Side-chain replacements in an antibody Fv against a SET domain-containing protein

Target, a SET domain-containing protein from the PVC group: MTLVRIEIGQSAIHGIGCFAKEPIKKGQMVWRFDEQFDRVLKKEFVNSLPAGAKENLLTYAYVSKTTGDYILSSDDTKFTNHSNTPNISCFVPDGCTGNELVCFANQDIAIGEEMTNDYRDFDVDPYDVESVINGPVSLP

Starting Fv: VH: EVKLVESGGDLVKPGGSLKLSCAASGFTVSYSDMSWVRQTPDKRLEWVATIYSVLNLIYYPDSVKGRFTISRDNAKNTLYLQIDSLKSEDTAIYFCARHNGKKLRVYWGQGTSVTVSS VL: DIVMTQSPATLSVTPGDRVSLSCRASQTVKDSLHWYQQKSHESPRLLIKFANMLASGIPSRFSGSGSGSDFTLSINSVEPEDVGVYYCQNTYNNQWTFGGGTKLEIK

In silico complex, binder last:
């Protein structure tokens, strides 16, 4: 669930990205999982989805380090692109099962600046299983 | 599951035109990011077109801009590449590729061969 | 367009060698640099994404480093099955530009 105003737009990183619509200060919380707002999906359900829906989910959801469930953000923050040097840092707080991801600005973010995070911080399977299933094809 | 089959490659003369097709199954082309990449006889990989699913953003390298047109037909679940004003340097195997740029998942077809000779 | 330059063009090695392959971009691509392996009669296989992330199912002997415009693919102990052509690819600014490739051969 976003805690700041954002908009989507054309990204230099990939296709559509997420951009700040207000000034954001270093240390400000910008996102947190909300059990009522965001979607939690079990692996069995995801595996049973029609191909189009499954592909969409696997594109935008992350796999929780705590539960192994798929989590899909219900707002446009799902368009946030990856960076090895992000301006947003995300953590799963230490503790019990069901602890959720929280994200903080790790630097000041200006209006119109692209918001990025490191997918390795929160996604158990950031690179998906499909690349293993669809390895190299034989060429004639 | 995911399958990409290119067709329409041929032997053509310089200045001619071709339309390549990429028939897709196991996913929906209009909901996917799609690219055309060619491999020349010297084994170089050259990107020639991308179409993104969101807003249908389209990109070409300068080398083919104005001659190449990427498009898709949602009813046929098919990606196309129209190649006009063919040149000898367009000789290559043309692959369509489905990708997910956010997590960089890439699926390649088997390719279709285009030969441009006088 | 962003031009990707790879070196060396060919690398001949003995199994067990540590090798490094170079890729240079004509302008910054930040970390939007990826590495592929193509074996004979196969489509390219993704090895490294976003400069340093090992793709799923890729052996840990492969690693990537660099940022901005200078990038390296390393193989810490070459195996006979590593024979093939290695390509770097930029995806920055929604371009899919490839390097010319480095051919890896076993002596």
């Amino acid at each position: 669930m976003t805690l700041v105003r954002i908009e989507i737009g054309q990204s230099a990183i990939h296709g559509i990205g997420c951009f700040a619509k207000e000034p954001i200060k270093k240390g400000q919380m910008v996102w947190r999982f909300d059990e009522q707002f965001d979607r939690v999906l079990k692996k069995e359900f995801v595996n049973s989805l029609p191909a189009g829906a499954k592909e969409n989910l696997l594109t935008y959801a992350y796999v929780s380090k705590t539960t192994g469930d798929y989590i899909l953000s219900s707002d446009d923050t799902k368009f946030t692109n990856h960076s090895n040097t992000p301006n947003i840092s995300c953590f799963v707080p230490d503790g019990c099962t069901g602890n959720e991801l929280v994200c903080f600005a790790n630097q000041d973010i200006a209006i119109g600046e692209e918001m990025t995070n490191d997918y390795r911080d929160f996604d158990v399977d950031p690179y998906d299983v499909e690349s293993v299933i669809n390895g190299p094809v034989s060429l004639p | 599951e995911v399958k990409l089959v290119e067709s329409g490659g041929d032997l053509v003369k310089p200045g001619g035109s071709l339309k390549l097709s990429c028939a897709a199954s196991g996913f929906t082309v209009s909901y996917s990011d799609m690219s055309w990449v060619r491999q020349t006889p010297d084994k170089r990989l050259e990107w020639v077109a991308t179409i993104y699913s969101v807003l249908n953003l389209i990109y070409y390298p300068d080398s083919v801009k104005g001659r190449f047109t990427i498009s898709r037909d949602n009813a046929k679940n098919t990606l196309y590449l129209q190649i006009d004003s063919l040149k000898s340097e367009d000789t290559a195997i043309y692959f369509c590729a489905r990708h997910n740029g956010k997590k960089l998942r890439v699926y390649w077809g088997q390719g279709t061969s285009v030969t441009v000779s006088s | 367009d962003i031009v990707m330059t790879q070196s060396p063009a060919t690398l001949s090695v003995t199994p067990g060698d540590r090798v490094s392959l170079s890729c240079r971009a004509s302008q910054t691509v930040k970390d939007s640099l990826h590495w592929y392996q193509q074996k004979s009669h196969e489509s390219p296989r993704l090895l490294i994404k976003f400069a340093n992330m090992l793709a799923s199912g890729i052996p840990s002997r492969f690693s990537g480093s660099g940022s901005g415009s200078d990038f390296t693919l390393s193989i810490n102990s070459v195996e006979p099955e590593d024979v093939g052509v290695y390509y770097c690819q930029n995806t920055y600014n929604n371009q899919w530009t490839f390097g010319g490739g480095t051919k890896l051969e076993i002596k």

H: and L: mark the binder's heavy and light chains, each numbered sequentially; unprefixed residues are the target's. The starting site includes the Gln10–Ile16 stretch, the helical Glu55–Tyr60 segment, Phe79–Asn84, and the tail from Tyr119 onward. All structures and binding effects here are computed rather than measured.

Design 1. Is L:p.Thr91Ile predicted to tighten or loosen binding? Prediction: loosen it greatly. In CDR-L3, L:Thr91 only grazes Ala12 and Ile13, yet with isoleucine no reliable complex emerges. The contacts do not explain why; extra bulk or the missing hydroxyl may disturb the loop.

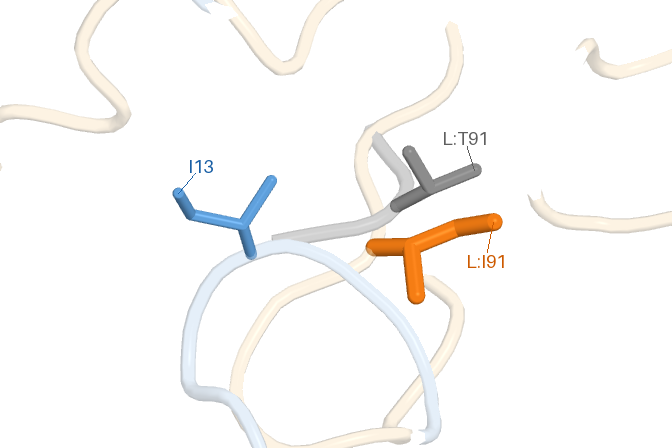
L:p.Thr91Ile beside Ile13, with the old side chain gray, the new one orange and target residues blue. Only one of the repeated predictions is pictured each time, with dashes for its possible hydrogen bonds; the description keeps to bonds found in a majority of the models.

Design 2. Should we expect H:p.Tyr52Ala, H:p.Arg98Phe and H:p.Lys102Leu to change binding? Prediction: yes, for the worse. H:Ala52 loses the contact with Gly15, and H:Phe98 cannot keep the salt bridges to Glu55 and Glu130. H:Leu102 rests against Thr59, Tyr60 and Tyr119 but lacks lysine's hydrogen bonds to Asn81, Tyr119 and the Phe79–Thr80 backbone. Any of these losses could matter.

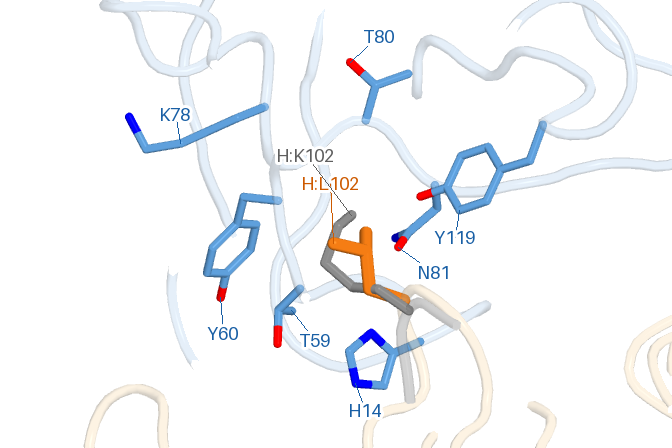
H:p.Lys102Leu among Thr59, Tyr60, Asn81 and Tyr119.

Design 3. With H:p.Ser30Asp, H:p.Lys102Arg and L:p.Ser56Tyr, is the modelled complex more or less stable? Prediction: more stable. In CDR-H3, H:Arg102 lies against His14, Tyr60 and Tyr119 and hydrogen-bonds to Tyr119 and the Lys78 backbone; its flat, charged tip plausibly suits these rings. L:Tyr56 covers Asp128, Val129 and Val132, where serine hardly reaches. Neither residue at H:30 makes lasting contact. All three carry forward, with no credit assignable individually.

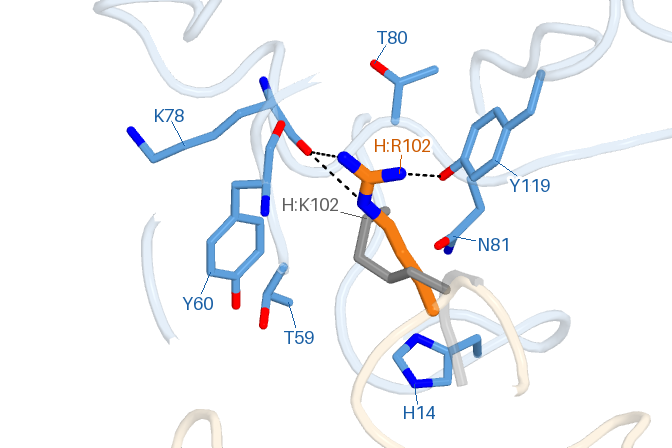
H:p.Lys102Arg among His14, Tyr60, Lys78 and Tyr119.

Design 4. Do H:p.Thr28Asp, H:p.Tyr31Arg, H:p.Asn100Gln and L:p.Ser32His give tighter or looser predicted binding than the best design so far? Prediction: much looser, with no dependable pose. Beforehand, H:Tyr31 rests on Gly52 and the others touch the target only lightly. Aspartate at H:28 might repel nearby Glu55, but the cause is unresolved.

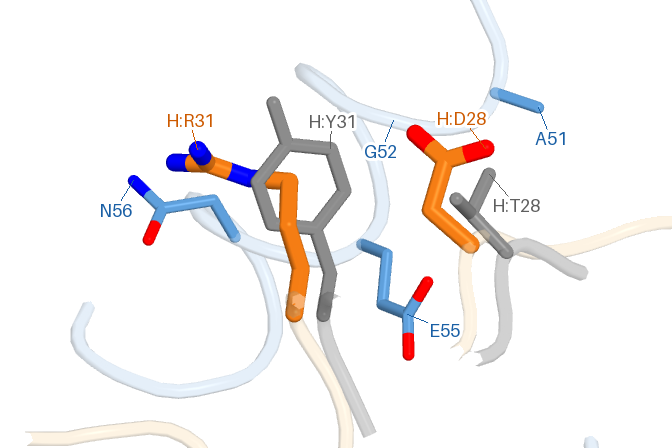
H:p.Tyr31Arg and H:p.Thr28Asp near Gly52 and Glu55.

Design 5. Is binding expected to stay intact with H:p.Leu57Val, L:p.Asp31Leu, L:p.Ser32Ile and L:p.Tyr92Met? Prediction: no, it worsens sharply, and the Fv cannot be placed confidently. The original residues meet Gln10, Gly15 and Ile16 (H:Leu57), Asn84 (L:Asp31), Ala12 (L:Tyr92) and, faintly, Ile13 (L:Ser32). Leucine's side chain cannot reproduce aspartate's hydrogen bond to the Asn84 backbone, which may contribute.

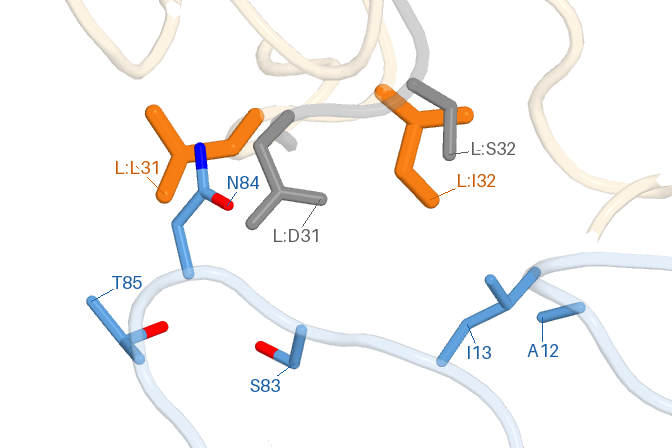
L:p.Asp31Leu and L:p.Ser32Ile near Ala12, Ile13 and Asn84.

Design 6. Does H:p.Phe27Gln make the modelled complex more or less stable? Prediction: about equally stable. In CDR-H1, glutamine settles against Glu55, which phenylalanine merely brushes, and H:Ser32 gains a hydrogen bond to it. These additions apparently count for little, and the replacement is dropped.

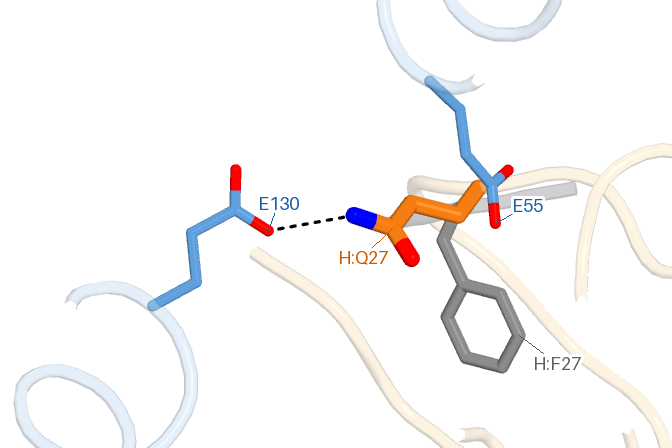
H:p.Phe27Gln near Glu55 and Glu130.

Design 7. Is H:p.Gly101Tyr predicted to bind more tightly or more loosely? Prediction: more tightly. Glycine scarcely meets His14, whereas tyrosine fits against His14, Asn81, His82 and Tyr119 and hydrogen-bonds to the His82 backbone. The ring probably fills vacant space while the hydroxyl suits its polar lining. The pose shifts, adding a salt bridge from H:Arg98 to Asp128 but costing H:Arg102 its bond to Tyr119. This becomes the best design so far.

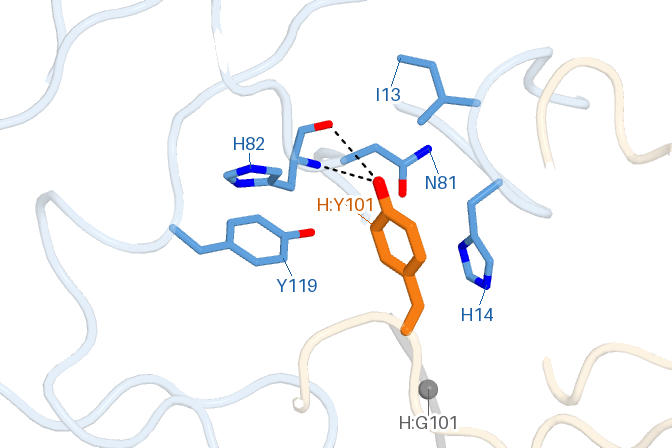
H:p.Gly101Tyr among His14, Asn81, His82 and Tyr119, with the old binder laid onto the new pose.

Design 8. Should we expect L:p.Met53Trp to change binding? Prediction: no, it stays about the same. In CDR-L2, tryptophan keeps methionine's contacts with His82 and Arg120, reaches Tyr119 and hydrogen-bonds to Asn84. However, salt bridges from H:Arg98 to Asp128 and H:Lys103 to Asp123 disappear, perhaps cancelling the gain. Methionine stays.

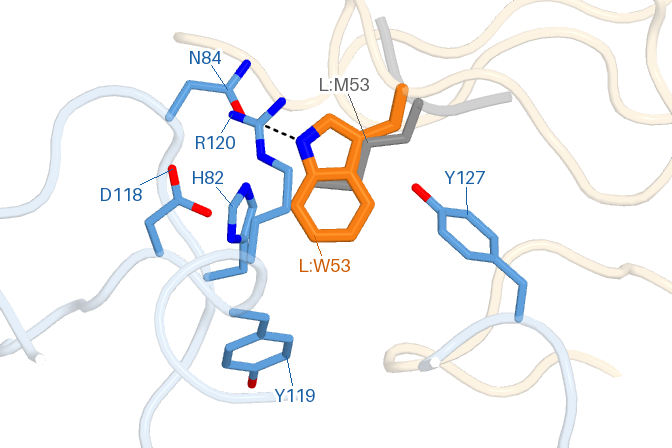
L:p.Met53Trp among His82, Asn84, Tyr119 and Arg120.

Design 9. Would H:p.Tyr52Asn raise or lower the computed stability of the complex? Prediction: lower it. In CDR-H2, tyrosine lies over His14 and Gly15, while asparagine makes no lasting contact. The pose moves, and H:Asp33 loses its hydrogen bond to His14. Together with alanine in design 2, this suggests that small side chains cannot reach this loop.

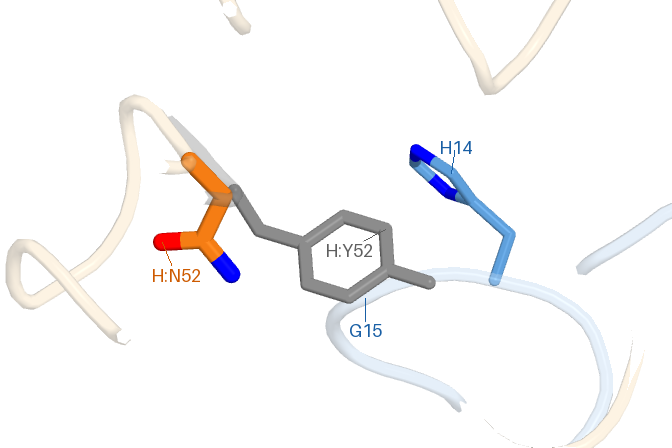
H:p.Tyr52Asn beside His14 and Gly15.

Design 10. Do H:p.Leu57Ser, H:p.His99Gln, H:p.Tyr107Asn and L:p.Met53Trp tighten or loosen predicted binding? Prediction: they tighten it. H:Ser57 gives up leucine's contacts with Gln10, Gly15 and Ile16, while H:Gln99 and H:Asn107 only skim His14 and Asn134, respectively. L:Trp53 again adds Tyr119. In a shifted pose, H:Arg102 gains hydrogen bonds to the Ile16 and Phe79 backbones. Since tryptophan alone is neutral in design 8, the gain presumably involves the other replacements. All four carry forward.

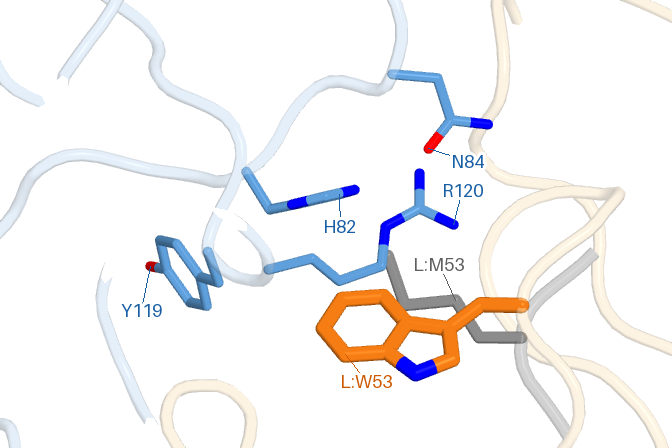
L:p.Met53Trp beside His82, Tyr119 and Arg120.

Design 11. Are H:p.Tyr101Arg, H:p.Arg105Val and L:p.Phe50Leu expected to leave binding intact? Prediction: no, it becomes far weaker. H:Arg101 touches Thr59 and bonds to His14 through its backbone, but abandons tyrosine's contacts with Asn81, His82 and Tyr119. Neighbouring H:Arg102 loses hydrogen bonds to Ile16, Phe79 and Asn81, and H:Val105 leaves Ser131. L:Leu50 preserves the contacts with His82 and Asn84, so the CDR-H3 replacements are the likelier cause.

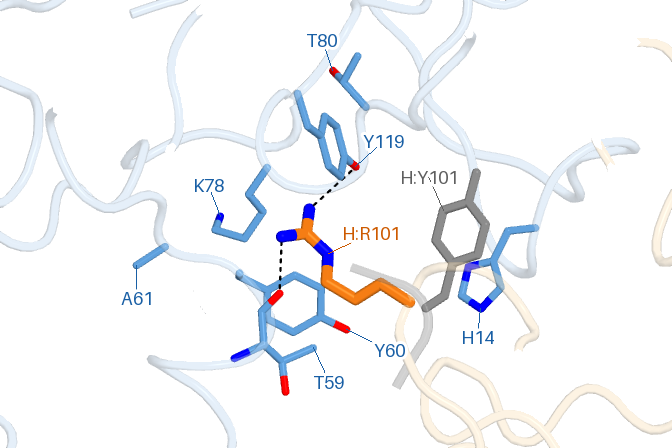
H:p.Tyr101Arg near His14, Thr59 and Tyr119.

Design 12. With H:p.Leu55Ile, L:p.Phe50Ser and L:p.Asn93Gly, is the modelled complex more or less stable? Prediction: about equally stable. H:Ile55 keeps Ile16 and adds Gln10 and Gly15, while L:Ser50 loses the packing against His82. L:Ser50 and L:Gly93 retain their hydrogen bonds to Asn84 and Ala12, respectively, which use the binder's backbone and need no particular side chain. None is kept.

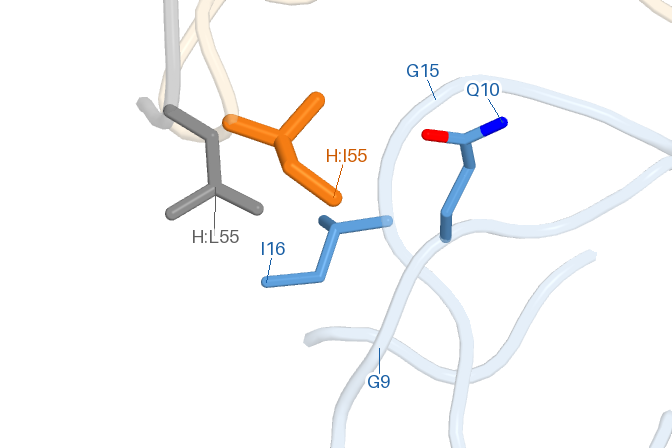
H:p.Leu55Ile beside Gln10, Gly15 and Ile16.

Design 13. Do H:p.Arg102Lys, L:p.Trp53Met, L:p.Tyr56Ser and L:p.Asn93Lys give tighter or looser predicted binding? Prediction: much looser. H:Lys102 still hydrogen-bonds to Thr80 and Tyr119 and picks up Lys78, but loses arginine's bonds to Ile16, Phe79 and Asn81. L:Met53 lets go of Tyr119 and L:Ser56 of Val132, while L:Lys93 keeps the backbone bond to Ala12. The three reversions to starting residues may add up, though none is tested alone.

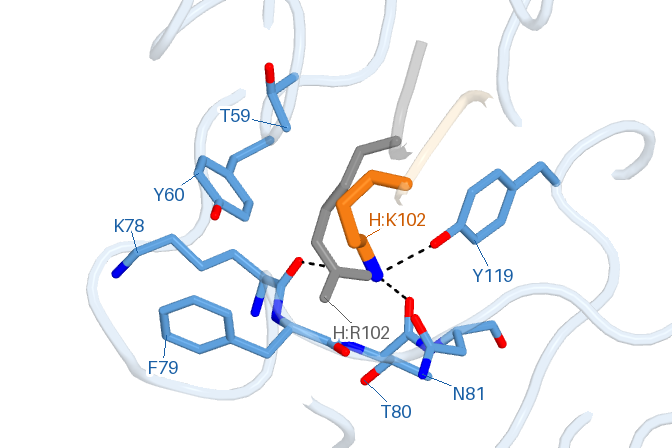
H:p.Arg102Lys among Tyr60, Phe79, Thr80, Asn81 and Tyr119.

Design 14. Should we expect H:p.Thr28Gly, H:p.Val54Met, H:p.Gln99Asp and H:p.Asn107Leu to change binding? Prediction: yes, for the worse. H:Gly28 forfeits threonine's hydrogen bonds to Glu55, and H:Asp99 and H:Leu107 lose faint contacts with His14 and Asn134. H:Met54 extends from Ile16 to Phe79, while H:Arg102 loses its bonds to both, possibly through crowding.

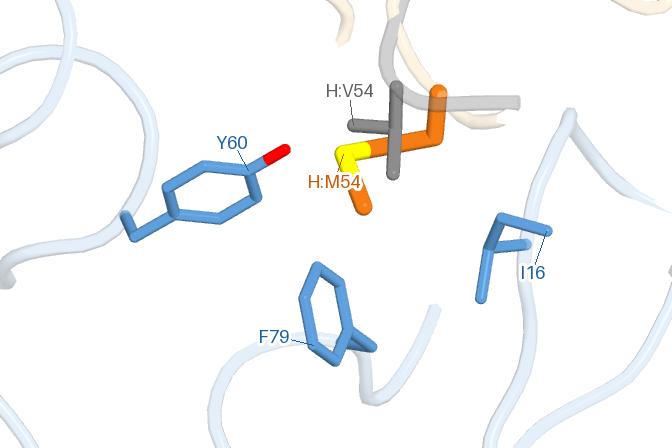
H:p.Val54Met near Ile16, Tyr60 and Phe79.

Design 15. Would H:p.Arg102Ile, H:p.Leu104Phe, L:p.Asp31Asn and L:p.Phe50Leu make the modelled complex more or less stable? Prediction: far less stable, with no trustworthy pose. Isoleucine's side chain cannot supply arginine's hydrogen bonds around Phe79–Asn81, and asparagine removes the charge facing Ser83 and Asn84. H:Leu104 has no lasting contact to lose, and L:Leu50 keeps its contacts in design 11. H:Ile102 is a plausible cause, but it is not isolated.

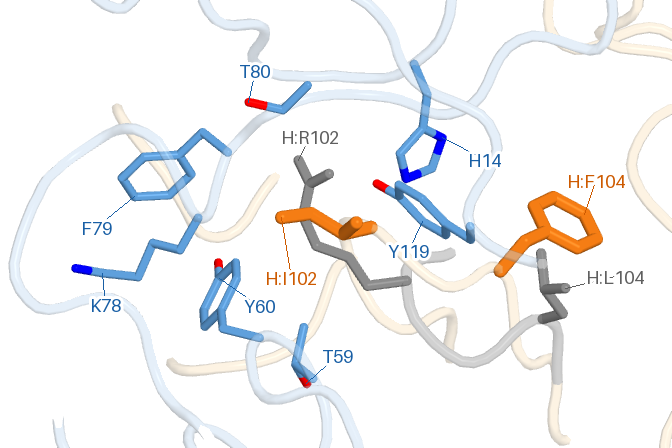
H:p.Arg102Ile and H:p.Leu104Phe near Tyr60, Phe79, Thr80 and Tyr119.

Design 10 is the best overall, predicted to bind far better than the start, with a confidently modelled interface: VH: EVKLVESGGDLVKPGGSLKLSCAASGFTVDYSDMSWVRQTPDKRLEWVATIYSVLNSIYYPDSVKGRFTISRDNAKNTLYLQIDSLKSEDTAIYFCARQNYRKLRVNWGQGTSVTVSS VL: DIVMTQSPATLSVTPGDRVSLSCRASQTVKDSLHWYQQKSHESPRLLIKFANWLAYGIPSRFSGSGSGSDFTLSINSVEPEDVGVYYCQNTYNNQWTFGGGTKLEIK

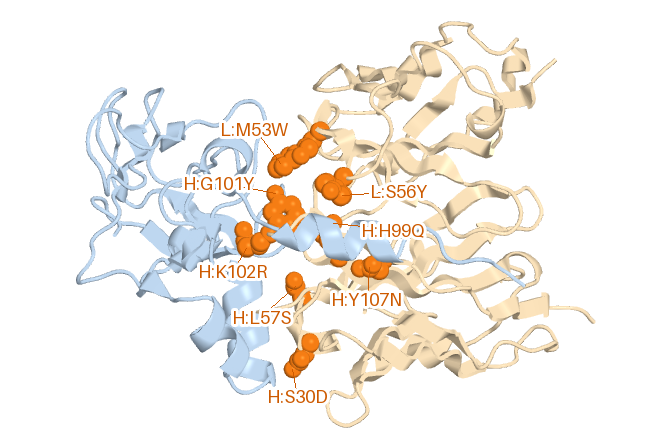
The whole final complex, with the target pale blue, the binder pale orange and side chains that differ from the start as orange spheres.

The predictions favor an interface centred on CDR-H3: tyrosine at H:101 against His14, Asn81 and Tyr119, and arginine at H:102 donating hydrogen bonds around Phe79–Asn81. They also favor a large ring at H:52 over His14 and Gly15. Support is less direct for H:Thr28 bonding to Glu55, L:Asp31 bonding to Ser83 and Asn84, and the aromatic L:Trp53 and L:Tyr56 covering Tyr119 and Val132, since these feature in gains or losses only alongside other replacements. H:Lys103 supplies a positive charge opposite Asp123. Positions L:50 and L:93, which bond through their backbones, appear more tolerant.

The predictions argue against isoleucine at L:91, small side chains at H:52 and, more tentatively, aliphatic residues at H:102 or arginine at H:101. Extra contacts alone are not enough: the favored side chains fill space while preserving the hydrogen bonds around them.